# Shaping a minibinder against a sigma-70 region 2 domain

This site posed a mixed chemical problem: a binder had to cover exposed aromatic and aliphatic side chains while also accommodating the acidic residues and the arginine around them. The surface belonged to the helices of an RNA polymerase sigma-70 region 2 domain-containing protein from Streptomyces.

Target sequence: MELSLRPRIRAGDPQAFACLFEDHAHAVYGHAVQLTEDRSTAEDVVSLTFLEAWRLRELLPDAEVSDDAGDGLRAWLFGIATNVLRNTRRSARRHRAALGVAL

Starting minibinder, 73 residues: MSEWFRTPPRRRRLGRFLASVAAEGDEDDRRAALRLIRAARGREESVRAVRDEYGGLAERFPAAFEDLLALFD

Predicted complex (target, then binder):
Amino acid sequence: MELSLRPRIRAGDPQAFACLFEDHAHAVYGHAVQLTEDRSTAEDVVSLTFLEAWRLRELLPDAEVSDDAGDGLRAWLFGIATNVLRNTRRSARRHRAALGVAL
Amino acid sequence: MSEWFRTPPRRRRLGRFLASVAAEGDEDDRRAALRLIRAARGREESVRAVRDEYGGLAERFPAAFEDLLALFD
């Protein structure tokens, strides 16, 4: 399963992607909790991370680039989660600014 | 893990839902899907209200929508 998972994810196989979520969502949640200290935000980050990972699926590193298949997948997802959190913070700031102007 | 991802069946259903929306959905579908996941997590709405509010998702993703509704129990 794991040896075939990367090519299937790159090809856009929804079942391979669901397996990616099932296997790694807990680790991504733990990573997000470390970064935000807010459980509700961390749960949102998990969902957003996997939606973004789908969009970025063709950028999934080859096994040679990552340390190994398991660690490489989590490292890739953690990088996406960090970017998602940064974007969430930036979007929240712009949203509050826009609401302030509209009021 | 939080109570939302506690059991493998919940992770599988949520994973299939996200995969379907990611593969076939536009940005409006993705935003609706996130709101629906938050509603399911918080138990903020009844199944009836969810079907009324998220009818577009139910229409475009009928199997995935039913998978996620199973988490509202």

All structures and outcomes here were predicted rather than measured, and real binding may differ.

In the starting model, the binder's second helix lay across target Pro14, Phe17, Phe21, Leu51 and Trp54, with a salt bridge to Glu22. Its third helix formed salt bridges with target Glu43, Asp44 and Arg55. A script chose the swaps, and each round was compared with its parent, the best design up to that point. Only improvements were carried forward.

## Round 1: p.Leu14Ile and p.Ala19Leu

Binder Leu14 rested against target Phe21, and binder Ala19 against target Pro14 and Phe17. The two swaps left the predicted hold looser than the parent's. Ile14 still met Phe21, while Leu19 kept only Phe17. Both positions stayed hydrophobic, so shape was the likelier problem, although either swap could have been responsible.

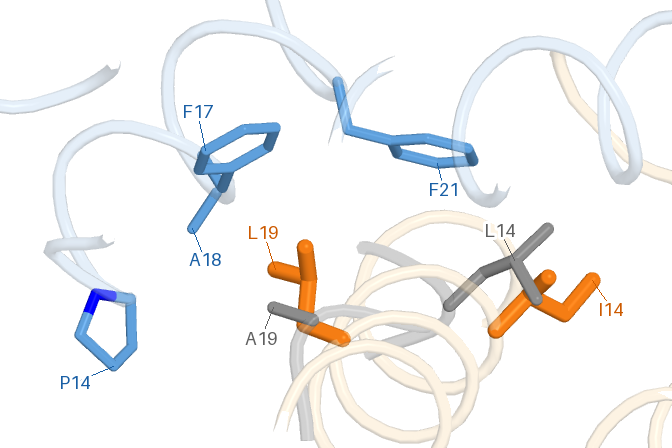
Binder p.Ala19Leu and p.Leu14Ile are shown with old side chains in gray, new ones in orange, and target Pro14, Phe17, Ala18 and Phe21 in blue. Each close-up shows one of several predicted models, with close polar atoms joined by dashes; the text counts only contacts that most of the models share.

## Round 2: p.Arg11Val and p.Leu34Gln

Binder Arg11 lay against target Glu22, and binder Leu34 against target Leu48. In the model, this pair seemed to hurt binding. Both contacts survived, Val11 added target Phe21, and Gln34 made a hydrogen bond to target Ser47. These gains may not have repaid removing a positive charge beside a glutamate or placing an amide against a leucine.

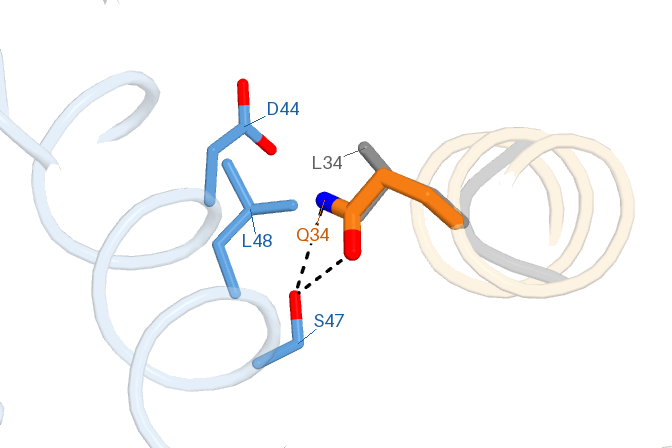
Binder p.Leu34Gln is shown with target Asp44, Ser47 and Leu48.

## Round 3: p.Leu18Ile and p.Glu44Thr

Leu18, in the binder's second helix, touched target Phe21 and Leu51, while binder Glu44 sat in a loop without lasting target contact. The modelled interface was plausibly more stable after the swaps, and this design became the parent. Ile18 kept both partners and added target Ser47 and Phe50, whereas Thr44 found none. Isoleucine's branching may have suited this largely hydrophobic patch, but neither swap was tested alone.

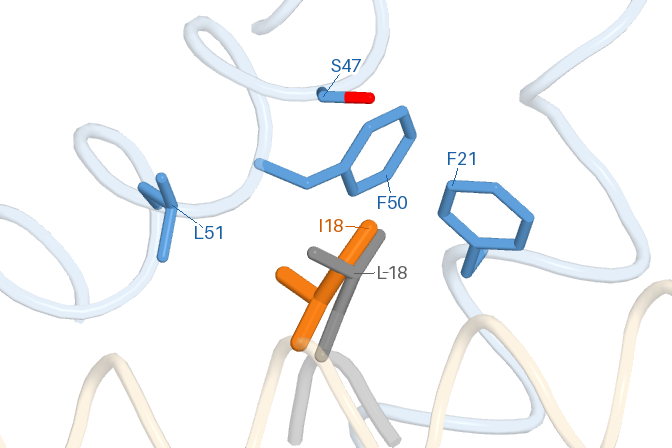
Binder p.Leu18Ile is shown among target Phe21, Ser47, Phe50 and Leu51.

## Round 4: p.Ile18Glu

Binder Ile18 spanned target Phe21, Ser47, Phe50 and Leu51. With glutamate there, predicted binding deteriorated sharply. Glu18 kept Phe21 and hydrogen-bonded to Serine 47 of the target, but lost Phe50 and Leu51. That bond probably could not offset the lost packing and the cost of stripping water from a carboxylate.

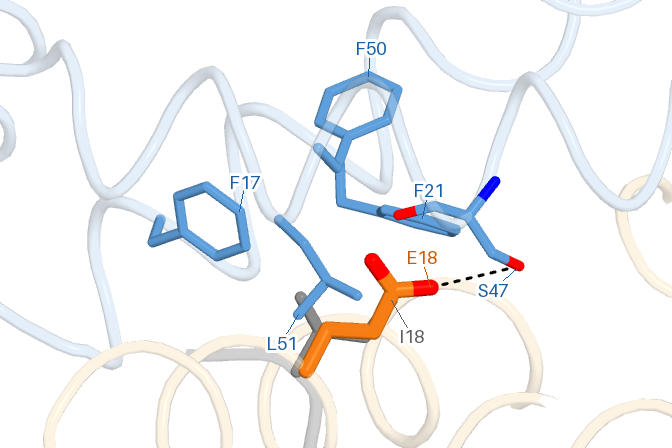
Binder p.Ile18Glu is shown with target Phe17, Phe21, Ser47, Phe50 and Leu51.

## Round 5: p.Arg6Glu and p.Ala22Ile

Binder Arg6 grazed target His26, and binder Ala22 nestled against target Leu51 and Trp54. The swaps left the expected hold far looser, and the binder could no longer be placed reliably. Isoleucine may have been too bulky for alanine's space, though the charge reversal at position 6 could also have mattered.

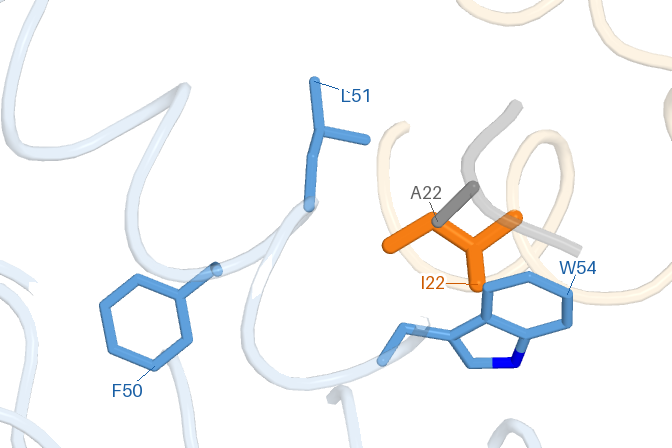
Binder p.Ala22Ile is shown beside target Phe50, Leu51 and Trp54.

## Round 6: p.Arg30Trp

Arg30, in the binder's third helix, lay against target Leu51 and Arg55, bringing two positive charges close together. Tryptophan seemed to hurt predicted binding. It touched the same partners and removed the like-charge pairing, so the contacts did not explain the loss.

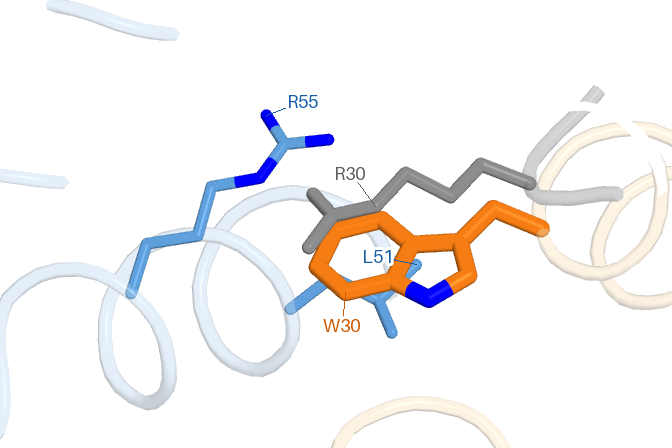
Binder p.Arg30Trp is shown with target Leu51 and Arg55.

## Round 7: p.Arg30Leu and p.Leu34Ile

Binder Arg30 met target Leu51 and Arg55, and binder Leu34, a turn along, covered target Leu48. The computed interface was plausibly much less stable after these swaps. No dependable arrangement of the complex emerged. Losing arginine's polar tip or adding a beta-branched residue to the helix might each have contributed.

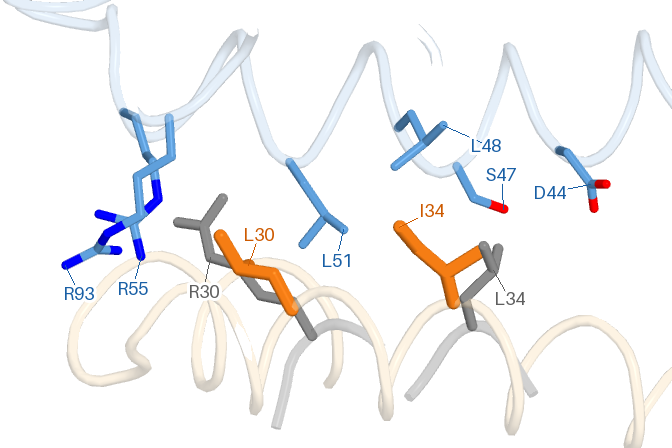
Binder p.Arg30Leu and p.Leu34Ile are shown with target residues including Leu48, Leu51 and Arg55.

## Round 8: p.Phe5Leu

Phe5, in the binder's first helix, touched target Ala25, His26 and Tyr29. Predicted binding held about steady with leucine, and the parent was retained. Leu5 met target Phe21, Tyr29 and Val46, and binder Ser2 gained a backbone hydrogen bond to target Glu43. An aromatic ring appeared dispensable when another hydrophobic side chain took its place.

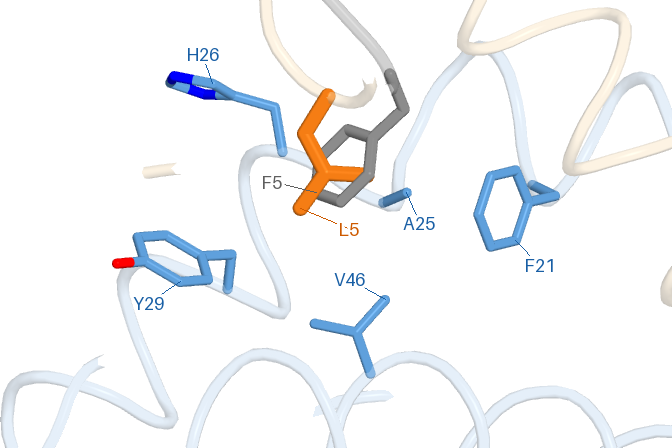
Binder p.Phe5Leu is shown with target Phe21, Ala25, His26, Tyr29 and Val46.

## Round 9: p.Ala23Trp

Binder Ala23 sat against target Trp54. The swap left the modelled hold looser than the parent's. Trp23 kept that contact and also reached target Gly12 and Pro14, so wider coverage was not enough. The large ring may have been awkward to accommodate.

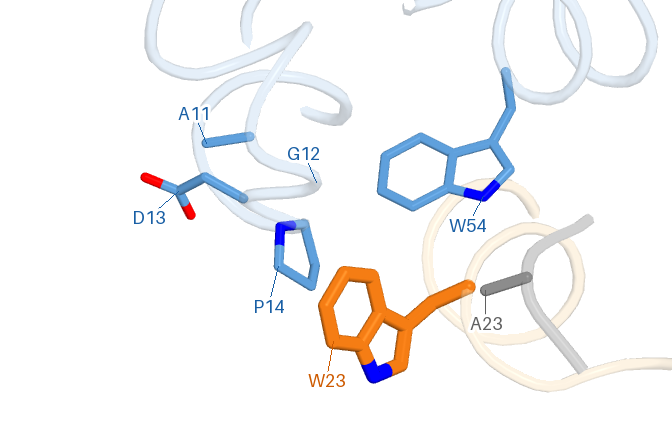
Binder p.Ala23Trp is shown with target residues including Gly12, Pro14 and Trp54.

## Round 10: p.Ala19Thr

In this parent, binder Ala19 touched only target Phe17. Threonine seemed to help predicted binding and was carried forward. Thr19 contacted both target Pro14 and Phe17, although binder Arg11 lost its contact with target Phe21. A small branched side chain probably filled this space better than a methyl group.

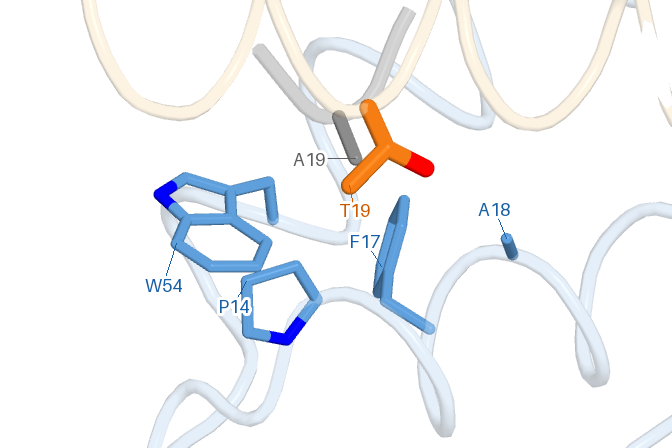
Binder p.Ala19Thr is shown with target Pro14, Phe17, Ala18 and Trp54.

## Round 11: p.Gly15Phe

Binder Gly15 made only glancing contact with target Ala18 and Phe21. With phenylalanine, the predicted interface was plausibly far less stable, and the binder's position became uncertain. The second helix probably passed too close to the target here to admit a ring.

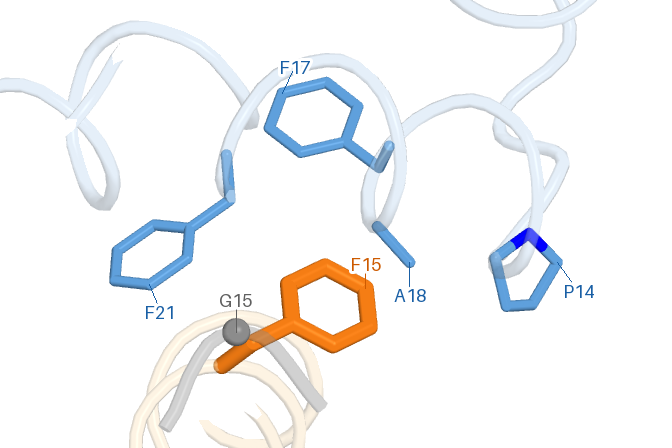
Binder p.Gly15Phe is shown with target Pro14, Phe17, Ala18 and Phe21.

## Round 12: p.Thr19Ala and p.Val21Leu

Binder Thr19 contacted target Pro14 and Phe17, while binder Val21 brushed target Leu51. Computed binding deteriorated against the parent. Ala19 traded target Pro14 for Ala18, Leu21 made no consistent contact, and binder Ala22 lost target Leu51. Undoing round 10 likely explained at least part of the decline.

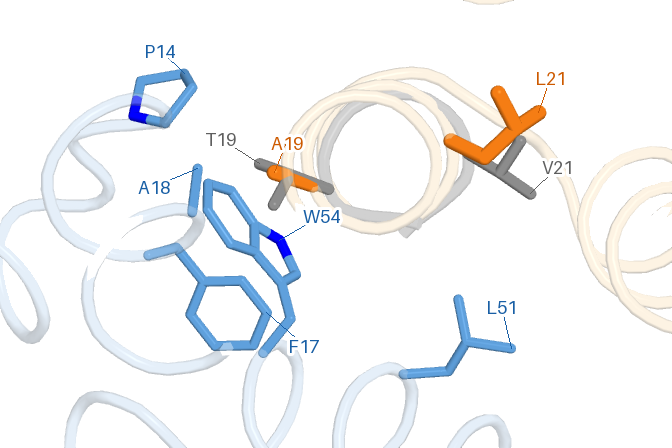
Binder p.Thr19Ala and p.Val21Leu are shown with target Pro14, Phe17, Ala18, Leu51 and Trp54.

## Round 13: p.Thr19Ala and p.Val50Leu

Binder Thr19 again started against target Pro14 and Phe17, while Val50, in the binder's fourth helix, had no regular target partner. The swaps loosened the predicted hold. Ala19 touched target Pro14, Phe17 and Ala18, and Leu50 stayed unengaged, but binder Ile18 lost target Phe50 and binder Ala22 lost target Leu51. Threonine's value may therefore have lain in seating the helix more than in touching Pro14, though an effect of Leu50 could not be excluded.

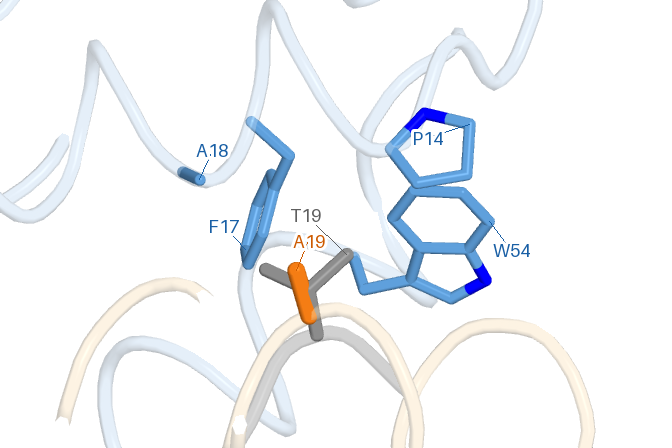
Binder p.Thr19Ala is shown with target Pro14, Phe17, Ala18 and Trp54.

## Round 14: p.Leu14Lys and p.Arg38Leu

Binder Leu14 covered target Phe21, and binder Arg38 formed a salt bridge with target Asp44. This pair seemed to hurt modelled binding severely, leaving no trustworthy placement. One swap put a charge at a hydrophobic contact and the other took away an acid's partner. Either mismatch might have been enough.

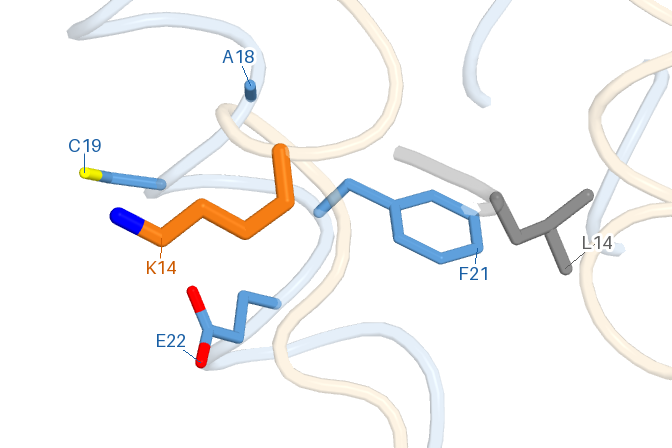
Binder p.Leu14Lys, laid onto the parent's pose, is shown with target Ala18, Cys19, Phe21 and Glu22.

## Round 15: p.Arg30Trp

This swap returned in a parent where binder Arg30 hydrogen-bonded to the backbone of target Leu51, besides lying against Leu51 and Arg55. The computed interface was again plausibly less stable. Trp30 kept the packing but lacked the hydrogen bond, suggesting that arginine's polar tip was worth more than any repulsion from Arg55 cost.

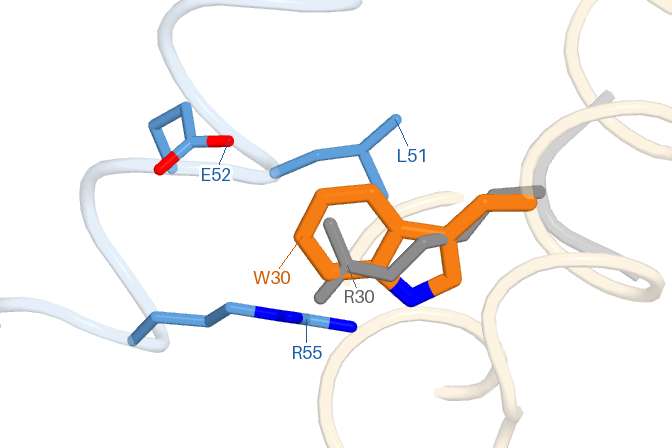
Binder p.Arg30Trp is shown with target Leu51, Glu52 and Arg55.

## Round 16: p.Arg30Met

Methionine replaced the same binder arginine, which touched target Arg55 and bonded to the backbone of target Leu51. Predicted binding deteriorated steeply, and the model gave no reliable complex. Methionine is long and flexible but its side chain donates no hydrogen bond, which again pointed to the guanidinium group. Why it fared worse than tryptophan remained unclear.

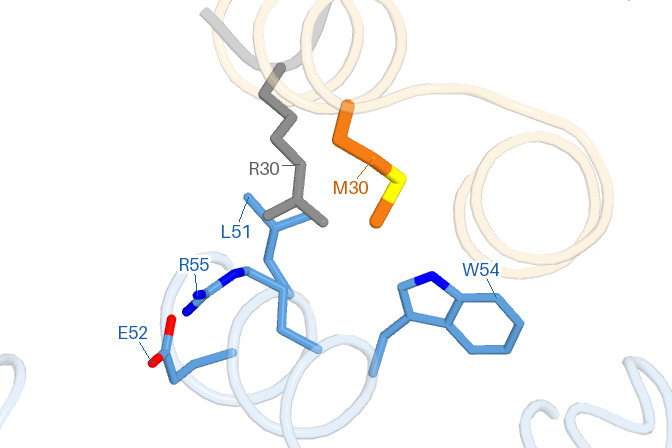
Binder p.Arg30Met is shown with target Leu51, Glu52, Trp54 and Arg55.

## Round 17: p.Phe5Leu and p.Ser46Thr

Binder Phe5 now touched target Phe21, Tyr29 and Val46, while binder Ser46 lay in a loop with no persistent target contact. The swaps left the predicted hold tighter, and both were kept. Leu5 met target Phe21, Ala25, His26 and Tyr29, and Thr46 remained unengaged. Binder Met1 gained packing and a backbone hydrogen bond with target Glu43, and binder Arg11 regained target Phe21. The binder's amino terminus may have settled more closely, but leucine alone had been neutral in an earlier parent, so neither swap could take sole credit.

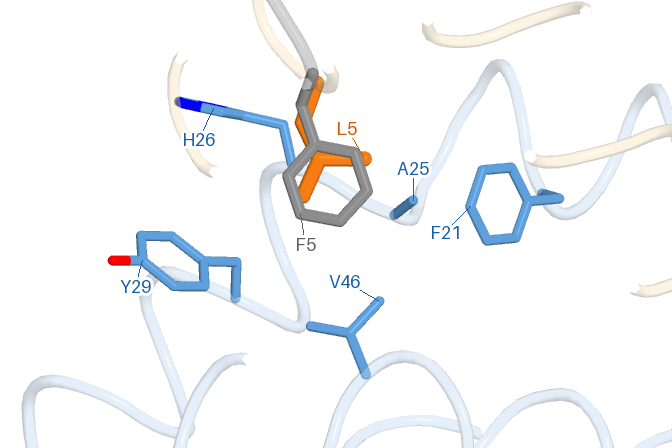
Binder p.Phe5Leu is shown among target Phe21, Ala25, His26, Tyr29 and Val46.

## Round 18: p.Tyr54Phe

Tyr54, in the binder's fourth helix, had no sustained contact with the target. The swap seemed not to matter for predicted binding and was not kept. Phe54 made no such contact either, so the hydroxyl probably had little bearing on the interface.

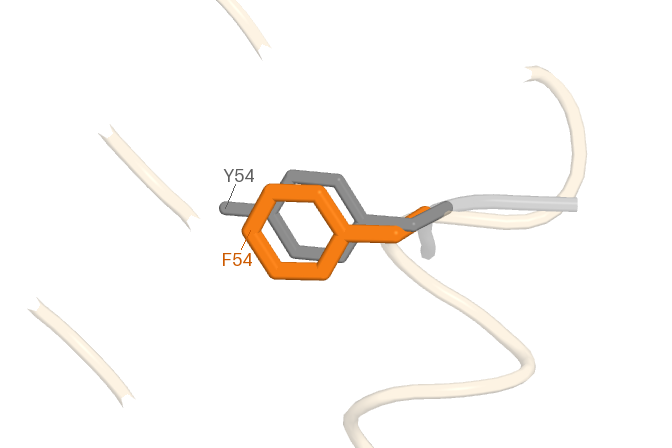
Binder p.Tyr54Phe is shown with no target residue near enough to be drawn.

## Round 19: p.Leu14Ile

Binder Leu14, still against target Phe21, was this time changed alone. The modelled interface was plausibly less stable. Ile14 kept Phe21 and binder Trp4 gained target Glu43, but binder Met1 lost its interactions with Glu43 and binder Leu5 lost target His26. Branching nearer the backbone may have nudged the neighbouring first helix.

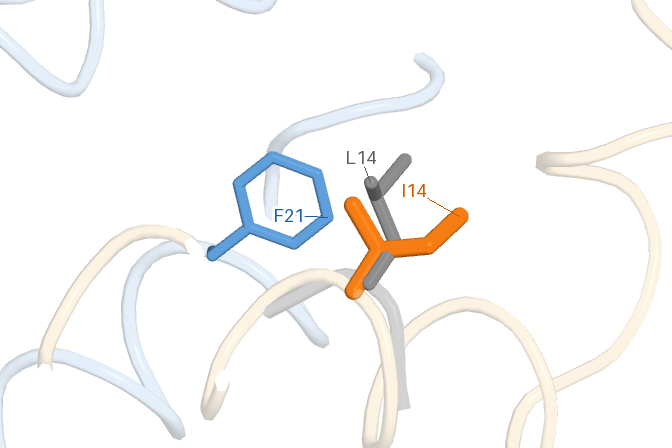
Binder p.Leu14Ile is shown beside target Phe21.

## The design with p.Phe5Leu, p.Leu18Ile, p.Ala19Thr, p.Glu44Thr and p.Ser46Thr

The design from round 17 was the best overall. It was predicted to be far better than the start, and its interface was modelled with confidence.

Final sequence: MSEWLRTPPRRRRLGRFITSVAAEGDEDDRRAALRLIRAARGRTETVRAVRDEYGGLAERFPAAFEDLLALFD

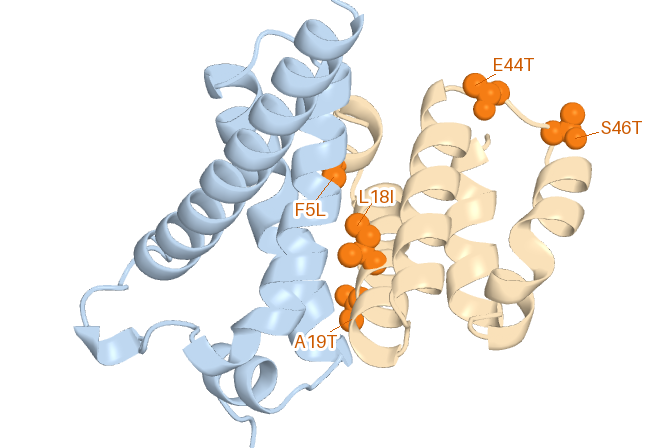
The whole final complex is shown with the target in pale blue, the binder in pale orange, and side chains that differ from the start as orange spheres.

## What the predictions favored at this site

The predictions favored a closely fitted, mostly hydrophobic centre. Binder Ile18 spanned target Phe21, Ser47, Phe50 and Leu51, binder Leu14 suited target Phe21 better than isoleucine did, and binder Thr19 suited target Pro14 and Phe17 better than alanine did. Binder position 5 accepted leucine or phenylalanine beside target Tyr29. Small residues appeared preferable at binder positions 15 and 23, and probably at 22, which was changed only in a pair.

Around that centre, the favored design kept salt bridges from binder Arg12 to target Glu22, binder Glu27 to target Arg55, binder Arg38 to target Asp44, and binder Arg41 to target Glu43 and Asp44, though none was tested alone. It also kept binder Leu34 over target Leu48, and binder Arg30, which outperformed every replacement tried despite the like charge nearby.

The predictions argued against a carboxylate in the hydrophobic centre, large rings where the second helix ran close to the target, and hydrophobic replacements for Arg30. Extra contacts alone were a poor guide, and the swaps that survived at the interface were modest changes of size and branching.